The target is a PIN domain-containing protein from Spirochaetia: MIKAIIDTGPIVAFFDESDNYCLQCRSFLKNFKGRLFTSLAVVTEVSYLLSDNKRIQKAFIEWIDNNAISILNQDNDQFGSILFFMDKYADRPMDFADASLMTISEAYEIQNIFTLDSDFRFYKSRKGMSLKIINENMIKD

The starting nanobody, numbered sequentially along its chain: QLQLVESGGGLVQAGGSMRLSCAASRNIIKYIMGWHRQAPGKQRELVAKILALSTDYADSVKGRFTISRDNTKNTVYLQMNSLKVEDTAVYYCAARLLKSTQAYWGQGTQVTVSS

The two are predicted to dock like this:
């Protein structure tokens, strides 16, 4: 079974019908035959981005409650890794949520990512390994 | 390292329309994207901003200007209708992460509205 991390962008696009990625993200998720994982940091970020429309924000929270994605825990000892990634990629910049996904990738050995952010092509783990963007054909330069 | 490039400015008659574009060097879905303008001798002012589900406009442009974006093209647009001479300014595209006070700016594009 394929395991993949999902980033903020695809989730926001999935819930925002005005986003030109919306249909592609809905199609990708409908056809995905695996398990999706994310961090609570990403969930918090999505909730905020959707907060100006309470019906949509509620639908997102219900989608989480229905186990559409699995939220992976991050303990205090993972925060050194978060700081490492944010510092290493400060010039992009890499935010906390993106760094949290890098640490989840390392801790749970999940290398696949569903993202709309081309910067994930450049990010490398501490061992020098890149994430595999499973929706690469959706991302334009 | 976010780069922003504006296009679409120029000369237009009062009452006319113009569309500005701002191409970003990375995905902008998590950014507050905005248009600001600065007329000669004036301070730079916010014209419009967009974040995910919401837009906001300066009172002087409400009903005439529309901000939109296409995240598949990393591009933000400003559709300007019913242009007035007082809309004459250099228009700047701006991007800022939610919690950041640091903004990234384009070089600006001149819009001139003639009577």
């Amino acid at each position: 079974m394929i395991k993949a991390i999902i980033d903020t962008g695809p989730i926001v696009a999935f819930f925002d019908e005005s986003d030109n990625y919306c249909l592609q993200c809905r199609s990708f998720l409908k056809n995905f035959k695996g398990r999706l994982f994310t961090s609570l940091a990403v969930v918090t970020e999505v909730s905020y981005l959707l907060s100006d429309n309470k019906r949509i924000q509620k639908a997102f929270i219900e989608w989480i409650d229905n186990n559409a994605i699995s939220i992976l825990n991050q303990d205090n000892d993972q925060f050194g890794s978060i700081l490492f990634f944010m510092d290493k990629y400060a010039d992009r910049p890499m935010d906390f949520a993106d760094a949290s996904l890098m640490t989840i990738s390392e801790a749970y050995e999940i290398q696949n990512i569903f993202t709309l952010d081309s910067d994930f092509r450049f990010y490398k783990s501490r061992k020098g390994m890149s994430l595999k963007i499973i929706n690469e054909n959706m991302i334009k330069d | 390292q976010l780069q922003l490039v504006e296009s679409g400015g120029g000369l237009v008659q009062a009452g006319g329309s113009m569309r500005l574009s701002c191409a970003a060097s990375r995905n902008i879905i998590k950014y507050i994207m905005g248009w600001h303008r600065q007329a000669p001798g004036k301070q730079r002012e916010l014209v419009a901003k967009i974040l995910a589900l919401s837009t906001d406009y300066a009172d002087s442009v409400k009903g005439r200007f529309t901000i939109s974006r296409d995240n598949t093209k990393n591009t933000v647009y400003l559709q300007m209708n019913s242009l007035k001479v007082e809309d004459t300014a250099v228009y700047y595209c701006a991007a800022r992460l939610l919690k950041s006070t640091q903004a990234y700016w384009g070089q600006g594009t001149q819009v001139t509205v003639s009577s």

The structures and binding outcomes here are all predictions, with no experimental measurements behind them.

The first candidate, I32Y+K99R, greatly improves predicted binding over the start. Neither I32 in CDR1 nor K99 in CDR3 holds a steady contact with the target, but both replacements reach its Y48: Y32 forms a hydrogen bond, and R99 rests against it. Engaging this tyrosine plausibly explains the gain, though the credit can't be divided between the mutations. Both go into the running best.

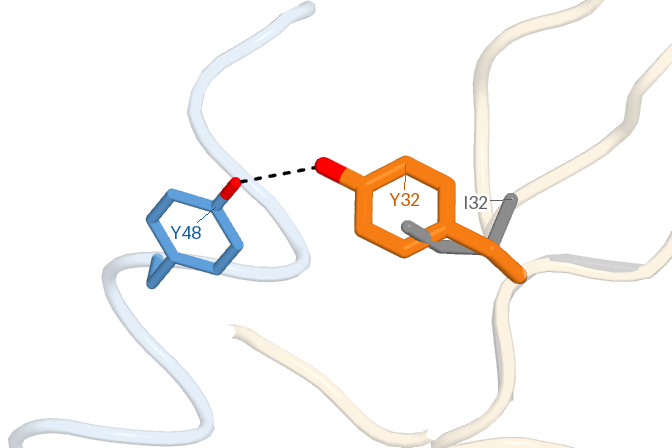
I32Y beside target Y48, with the old side chain in gray, the new one in orange and the target in blue. Throughout, dashed lines are the polar contacts of just the one model drawn; the text counts only contacts that most of the models share.

With Y31H+R99K, predicted binding is sharply reduced. In the running best, Y31 only grazes the target's P93, while R99 lies against its Y48. The variant can't be placed reliably on the target, so there are no new contacts to show which mutation does the damage. Neither is kept.

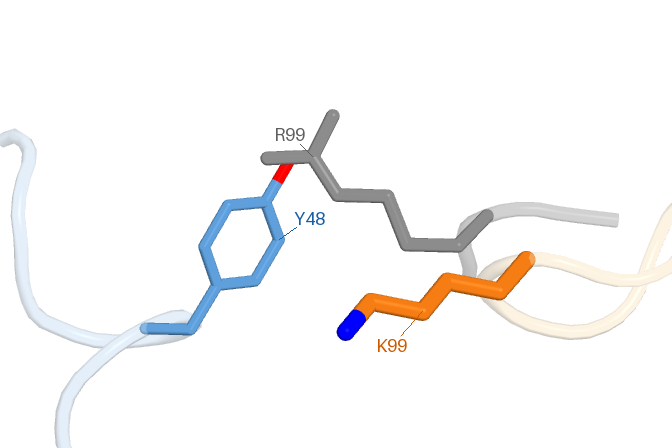
R99K next to target Y48.

K30N, in CDR1, greatly reduces predicted binding. The binder's K30 sits against target T8 and E45 and forms salt bridges with E45, D95 and D98. A long, positively charged side chain suits such a cluster of acids. Asparagine is shorter and neutral, which probably explains why no dependable binding mode emerges. K30 stays.

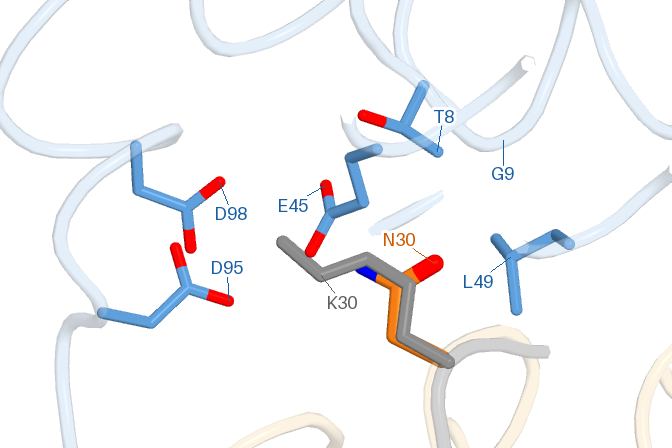
K30N among target T8, E45, D95 and D98.

Next comes S54T+L97N, and predicted binding is strongly reduced. In CDR2, T54 keeps the hydrogen bond and packing that serine has with target D52. In CDR3, L97 just brushes target D95, and N97 has no lasting contact. These small differences don't explain so large a loss, and neither mutation is carried forward.

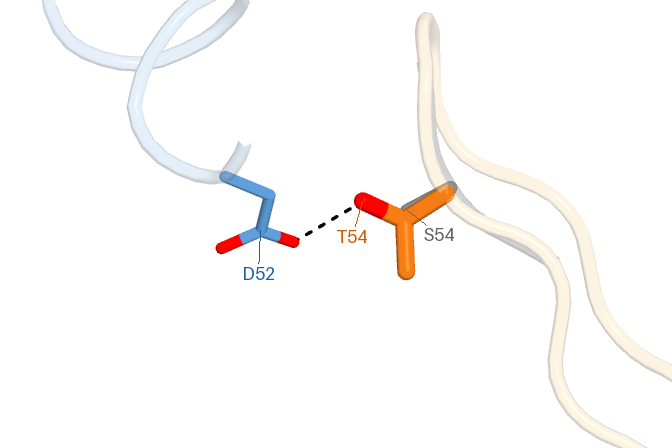
S54T beside target D52.

K30A leaves predicted binding far below that of the running best. Alanine's methyl group can't replace lysine's salt bridges to target E45, D95 and D98, and the modelled complex becomes uncertain. A polar replacement and a small nonpolar one have now fared alike, suggesting that lysine's charge and reach are what matter.

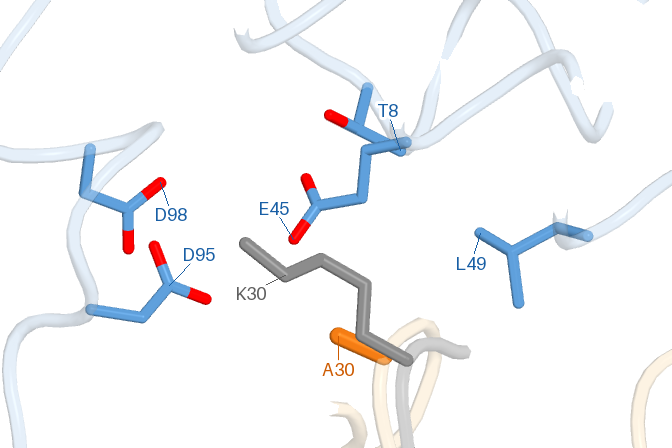
K30A laid onto the earlier design's pose, near target T8, E45, D95 and D98.

The CDR2 mutation L53D reduces predicted binding by a wide margin. The binder's L53 nestles against target D16, L50, N53 and I56. Aspartate would bring a negative charge next to the acidic D16 while offering little to the greasy L50 and I56. That mismatch is a likely reason the variant has no convincing placement, and leucine is retained.

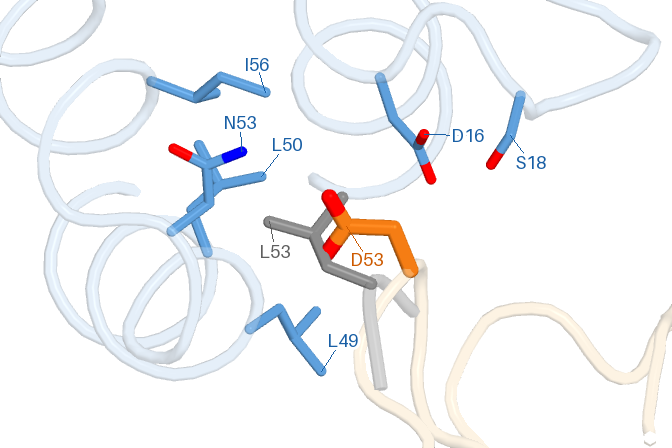
L53D near target D16, L50, N53 and I56.

Predicted binding is improved by I29Y, in CDR1. Isoleucine touches target G9 and V12. Tyrosine keeps those contacts, extends to D19, Y21 and L116, and hydrogen bonds with D19. Its broad ring and polar tip seem well matched to a largely nonpolar patch with an acid at the edge. Elsewhere, the binder's N27 gains a hydrogen bond to the backbone of target L116 and packing with D117, while the binder's N71 loses its contact with target Y21. Y29 joins the running best.

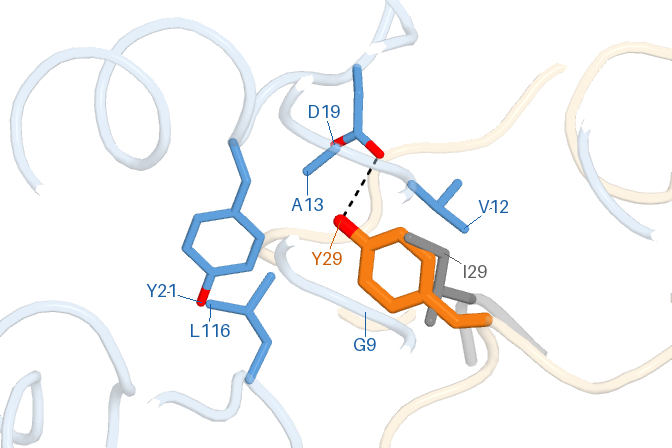
I29Y among target G9, V12, A13, D19, Y21 and L116.

L53W greatly reduces predicted binding. Leucine's fit against target D16, L50, N53 and I56 gives way to a complex too uncertain to interpret. Tryptophan is hydrophobic too, but its rigid double ring is much larger, so the likely problem is room. The running best keeps L53.

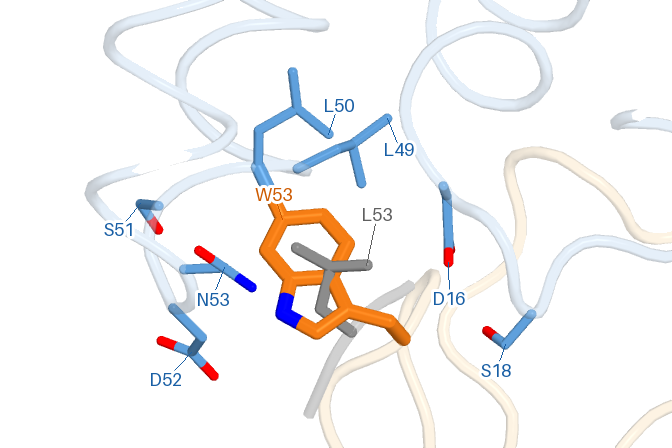
L53W beside target D16, L49, L50, D52 and N53.

When R26P+Y29S is tried, predicted binding is heavily reduced. The binder's R26 forms salt bridges with target D117 and D119 and hydrogen bonds to the backbone of R92 and P93. Proline can do neither and restricts the loop, while serine lacks the ring that Y29 spreads across the target. No trustworthy pose results. Either mutation or both could be responsible, and the pair is dropped.

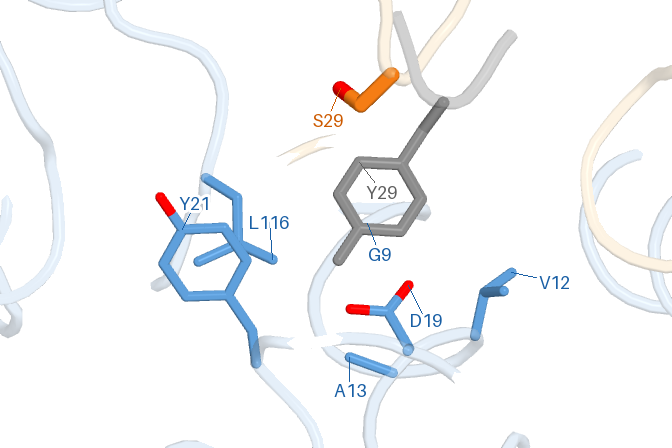
Y29S with target G9, V12, D19, Y21 and L116.

S54N+L98I reduces predicted binding. N54 still touches target D52 but lacks serine's hydrogen bond to it. In CDR3, L98 lies against target Y48 and L49, whereas I98 meets E45 and Y48, trading a hydrophobic partner for a charged one. The binder's L53 also loses touch with target N53. Any of these shifts could contribute, and the running best stands.

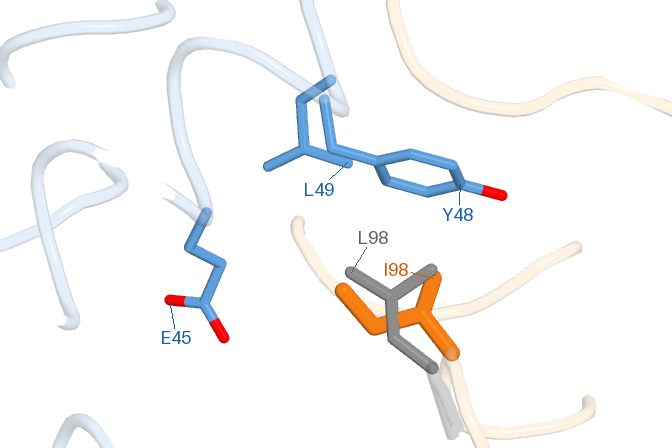
L98I near target E45, Y48 and L49.

With L53I, predicted binding is greatly reduced. Isoleucine keeps leucine's contacts with target D16, L50 and N53, but touches D52 in place of I56. Farther away, the binder's R26 loses its hydrogen bond to the backbone of target P93, and the binder's L98 comes off target L49. Leucine and isoleucine are the same size, so branching closer to the backbone may be enough to change how the nanobody sits. The mutation is set aside.

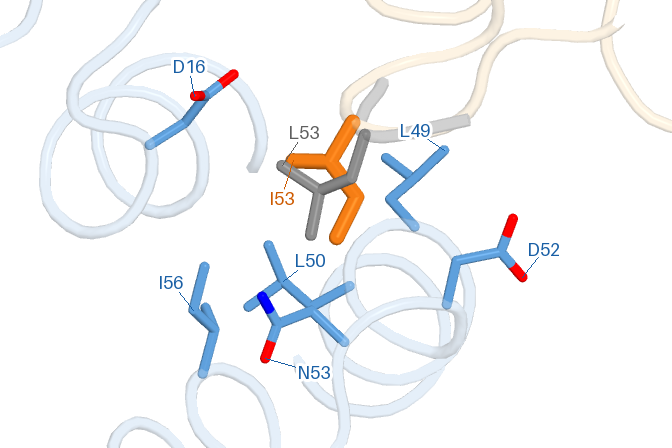
L53I among target D16, L50, D52, N53 and I56.

Y32R reduces predicted binding relative to the running best. Tyrosine's hydrogen bond to target Y48 is replaced by a glancing contact. The binder's K30 gains packing with target D95, but its L53 loses target N53. Arginine can donate hydrogen bonds too, yet a rigid ring probably holds a polar group in place better than a flexible chain does. Y32 remains.

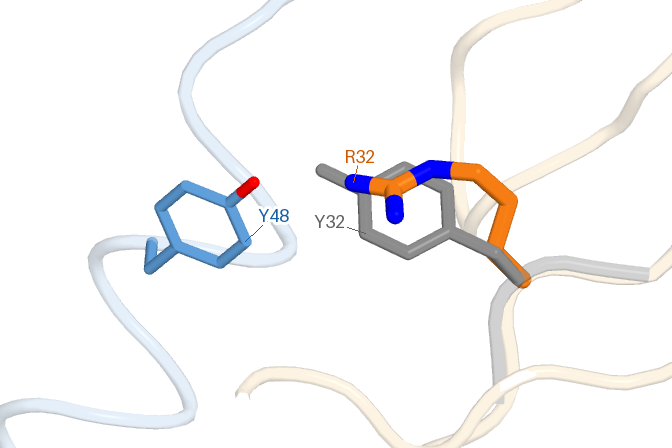
Y32R next to target Y48.

The candidate Y29G+L53E shows a large reduction in predicted binding. Glycine removes the side chain that spans target G9, V12, D19, Y21 and L116, and glutamate puts an acid where leucine meets target D16, L50 and I56. Both look unfavorable, but their effects can't be separated, and the binder finds no reliable position. Neither is adopted.

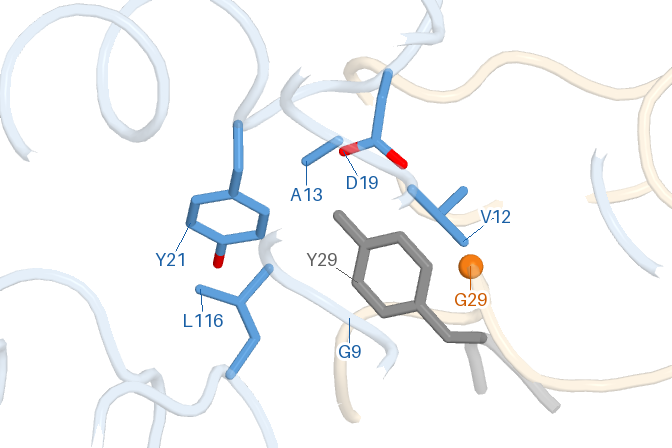
Y29G with target G9, V12, D19, Y21 and L116.

R99L improves predicted binding. Although R99 rested against target Y48 when it was introduced, it has no steady target contact in the current running best, and neither does L99. The only new contact is elsewhere, between the binder's Y29 and target A13. The contacts at position 99 don't explain the gain, which may come indirectly through the shape of CDR3. L99 is carried forward.

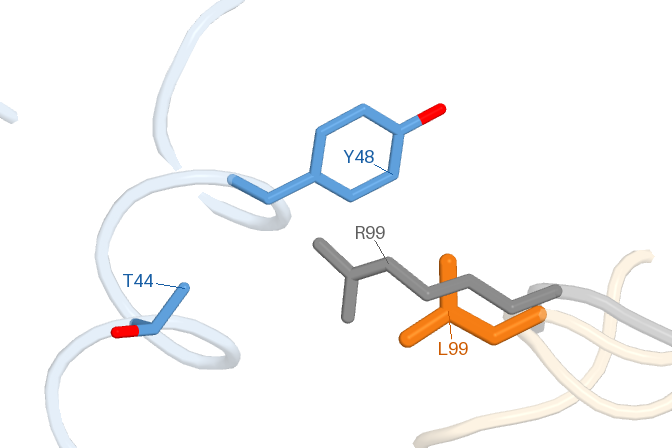
R99L near target T44 and Y48.

Predicted binding is reduced by Y29N. Asparagine only skims target G9, L49 and L116, giving up tyrosine's broad packing and its hydrogen bond to D19. The binder's N71 and L98 pick up contacts with target Y21 and E45 respectively, but these apparently can't make up for the missing ring. Y29 stays in place.

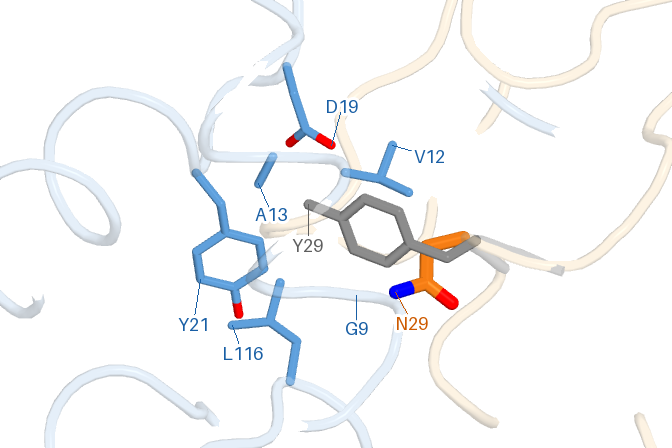
Y29N among target G9, V12, A13, D19, Y21 and L116.

R26K leaves predicted binding essentially unchanged. Lysine keeps the salt bridge to target D119, while losing arginine's bridge to D117 and its hydrogen bonds to the backbone of R92 and P93. This suggests that a positive charge near D119 does most of the work here, and that some contacts in a model add little. The running best keeps R26.

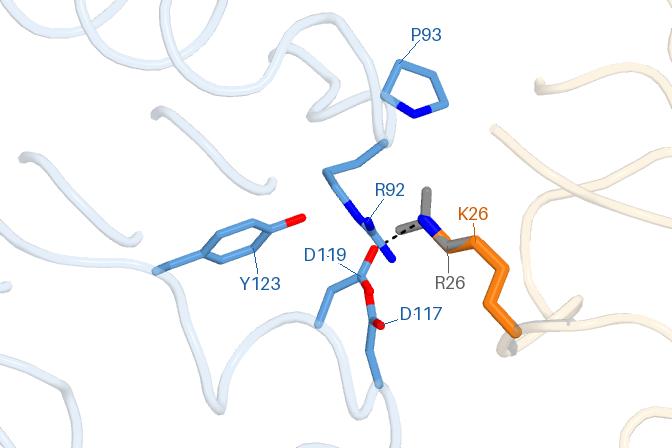
R26K beside target R92, P93, D117 and D119.

Y29K brings a steep reduction in predicted binding. Lysine could in principle pair with target D19, tyrosine's hydrogen bond partner, but no well-defined complex is predicted. A slender, charged side chain is probably a poor substitute for a ring against target G9, V12, A13 and L116. It is not kept.

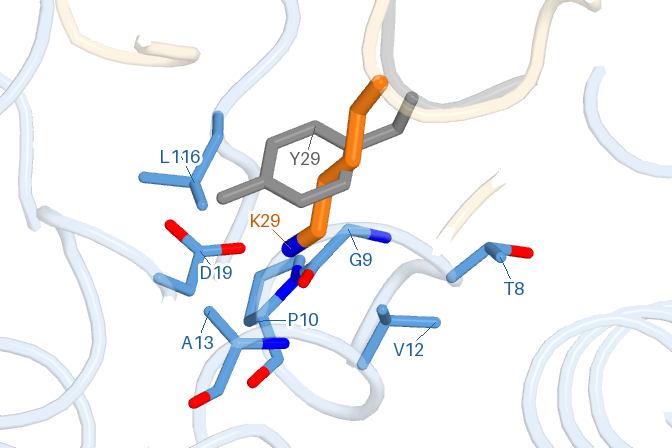
Y29K laid onto the earlier design's pose, near target G9, V12, A13, D19 and L116.

With L53T, predicted binding is reduced, and the running best stays as it is. Where leucine fits against target D16, L50, N53 and I56, threonine makes only faint contact with D16 and D52. It seems too short and polar to fill the site. The contacts don't show why it costs less than isoleucine does.

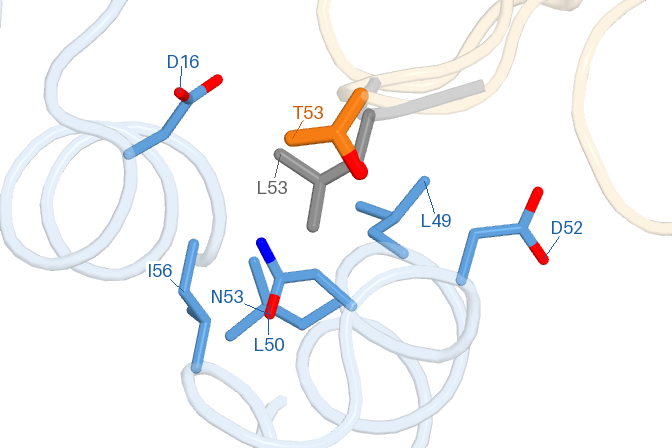
L53T near target D16, L50, D52, N53 and I56.

The best design overall carries I29Y+I32Y+K99L relative to the start, with position 99 having passed through arginine, and its predicted binding is greatly improved. Its sequence is: QLQLVESGGGLVQAGGSMRLSCAASRNIYKYYMGWHRQAPGKQRELVAKILALSTDYADSVKGRFTISRDNTKNTVYLQMNSLKVEDTAVYYCAARLLLSTQAYWGQGTQVTVSS

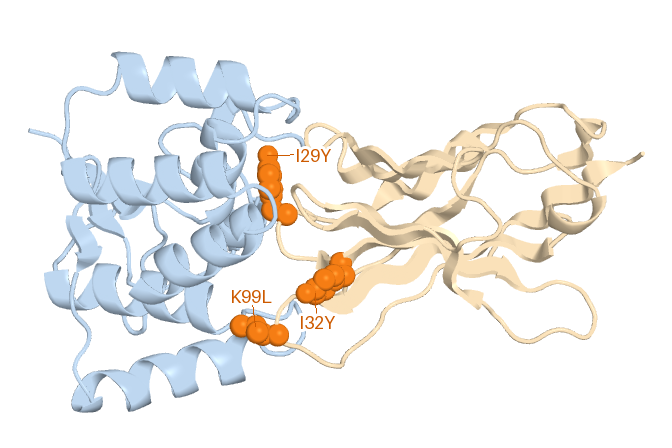
The final complex, with the target in pale blue, the binder in pale orange and the side chains from I29Y+I32Y+K99L as orange spheres.

For this target, the predictions favor a binder that leans heavily on CDR1. Position 30 wants lysine, whose long, positive side chain reaches target E45, D95 and D98. Position 29 does best with tyrosine, covering the patch around target V12 and L116 while hydrogen bonding to D19. Tyrosine is also favored at 32, where it bonds to target Y48, and position 26 accepts either arginine or lysine opposite target D119.

In CDR2, position 53 wants the particular shape of leucine against target L50 and I56, and no replacement tried matches it. In CDR3, leucine is favored over arginine at 99, despite having no steady target contact. The binder's S54, facing target D52, and its L98, on target Y48 and L49, are sensible to keep along with its Y31 and L97, though these were changed only in pairs.

The predictions argue against short, neutral side chains at 30, asparagine or lysine at 29, arginine at 32, and acidic, oversized or beta-branched residues at 53. Proline at 26 and serine or glycine at 29 are also suspect, on the weaker evidence of paired mutations.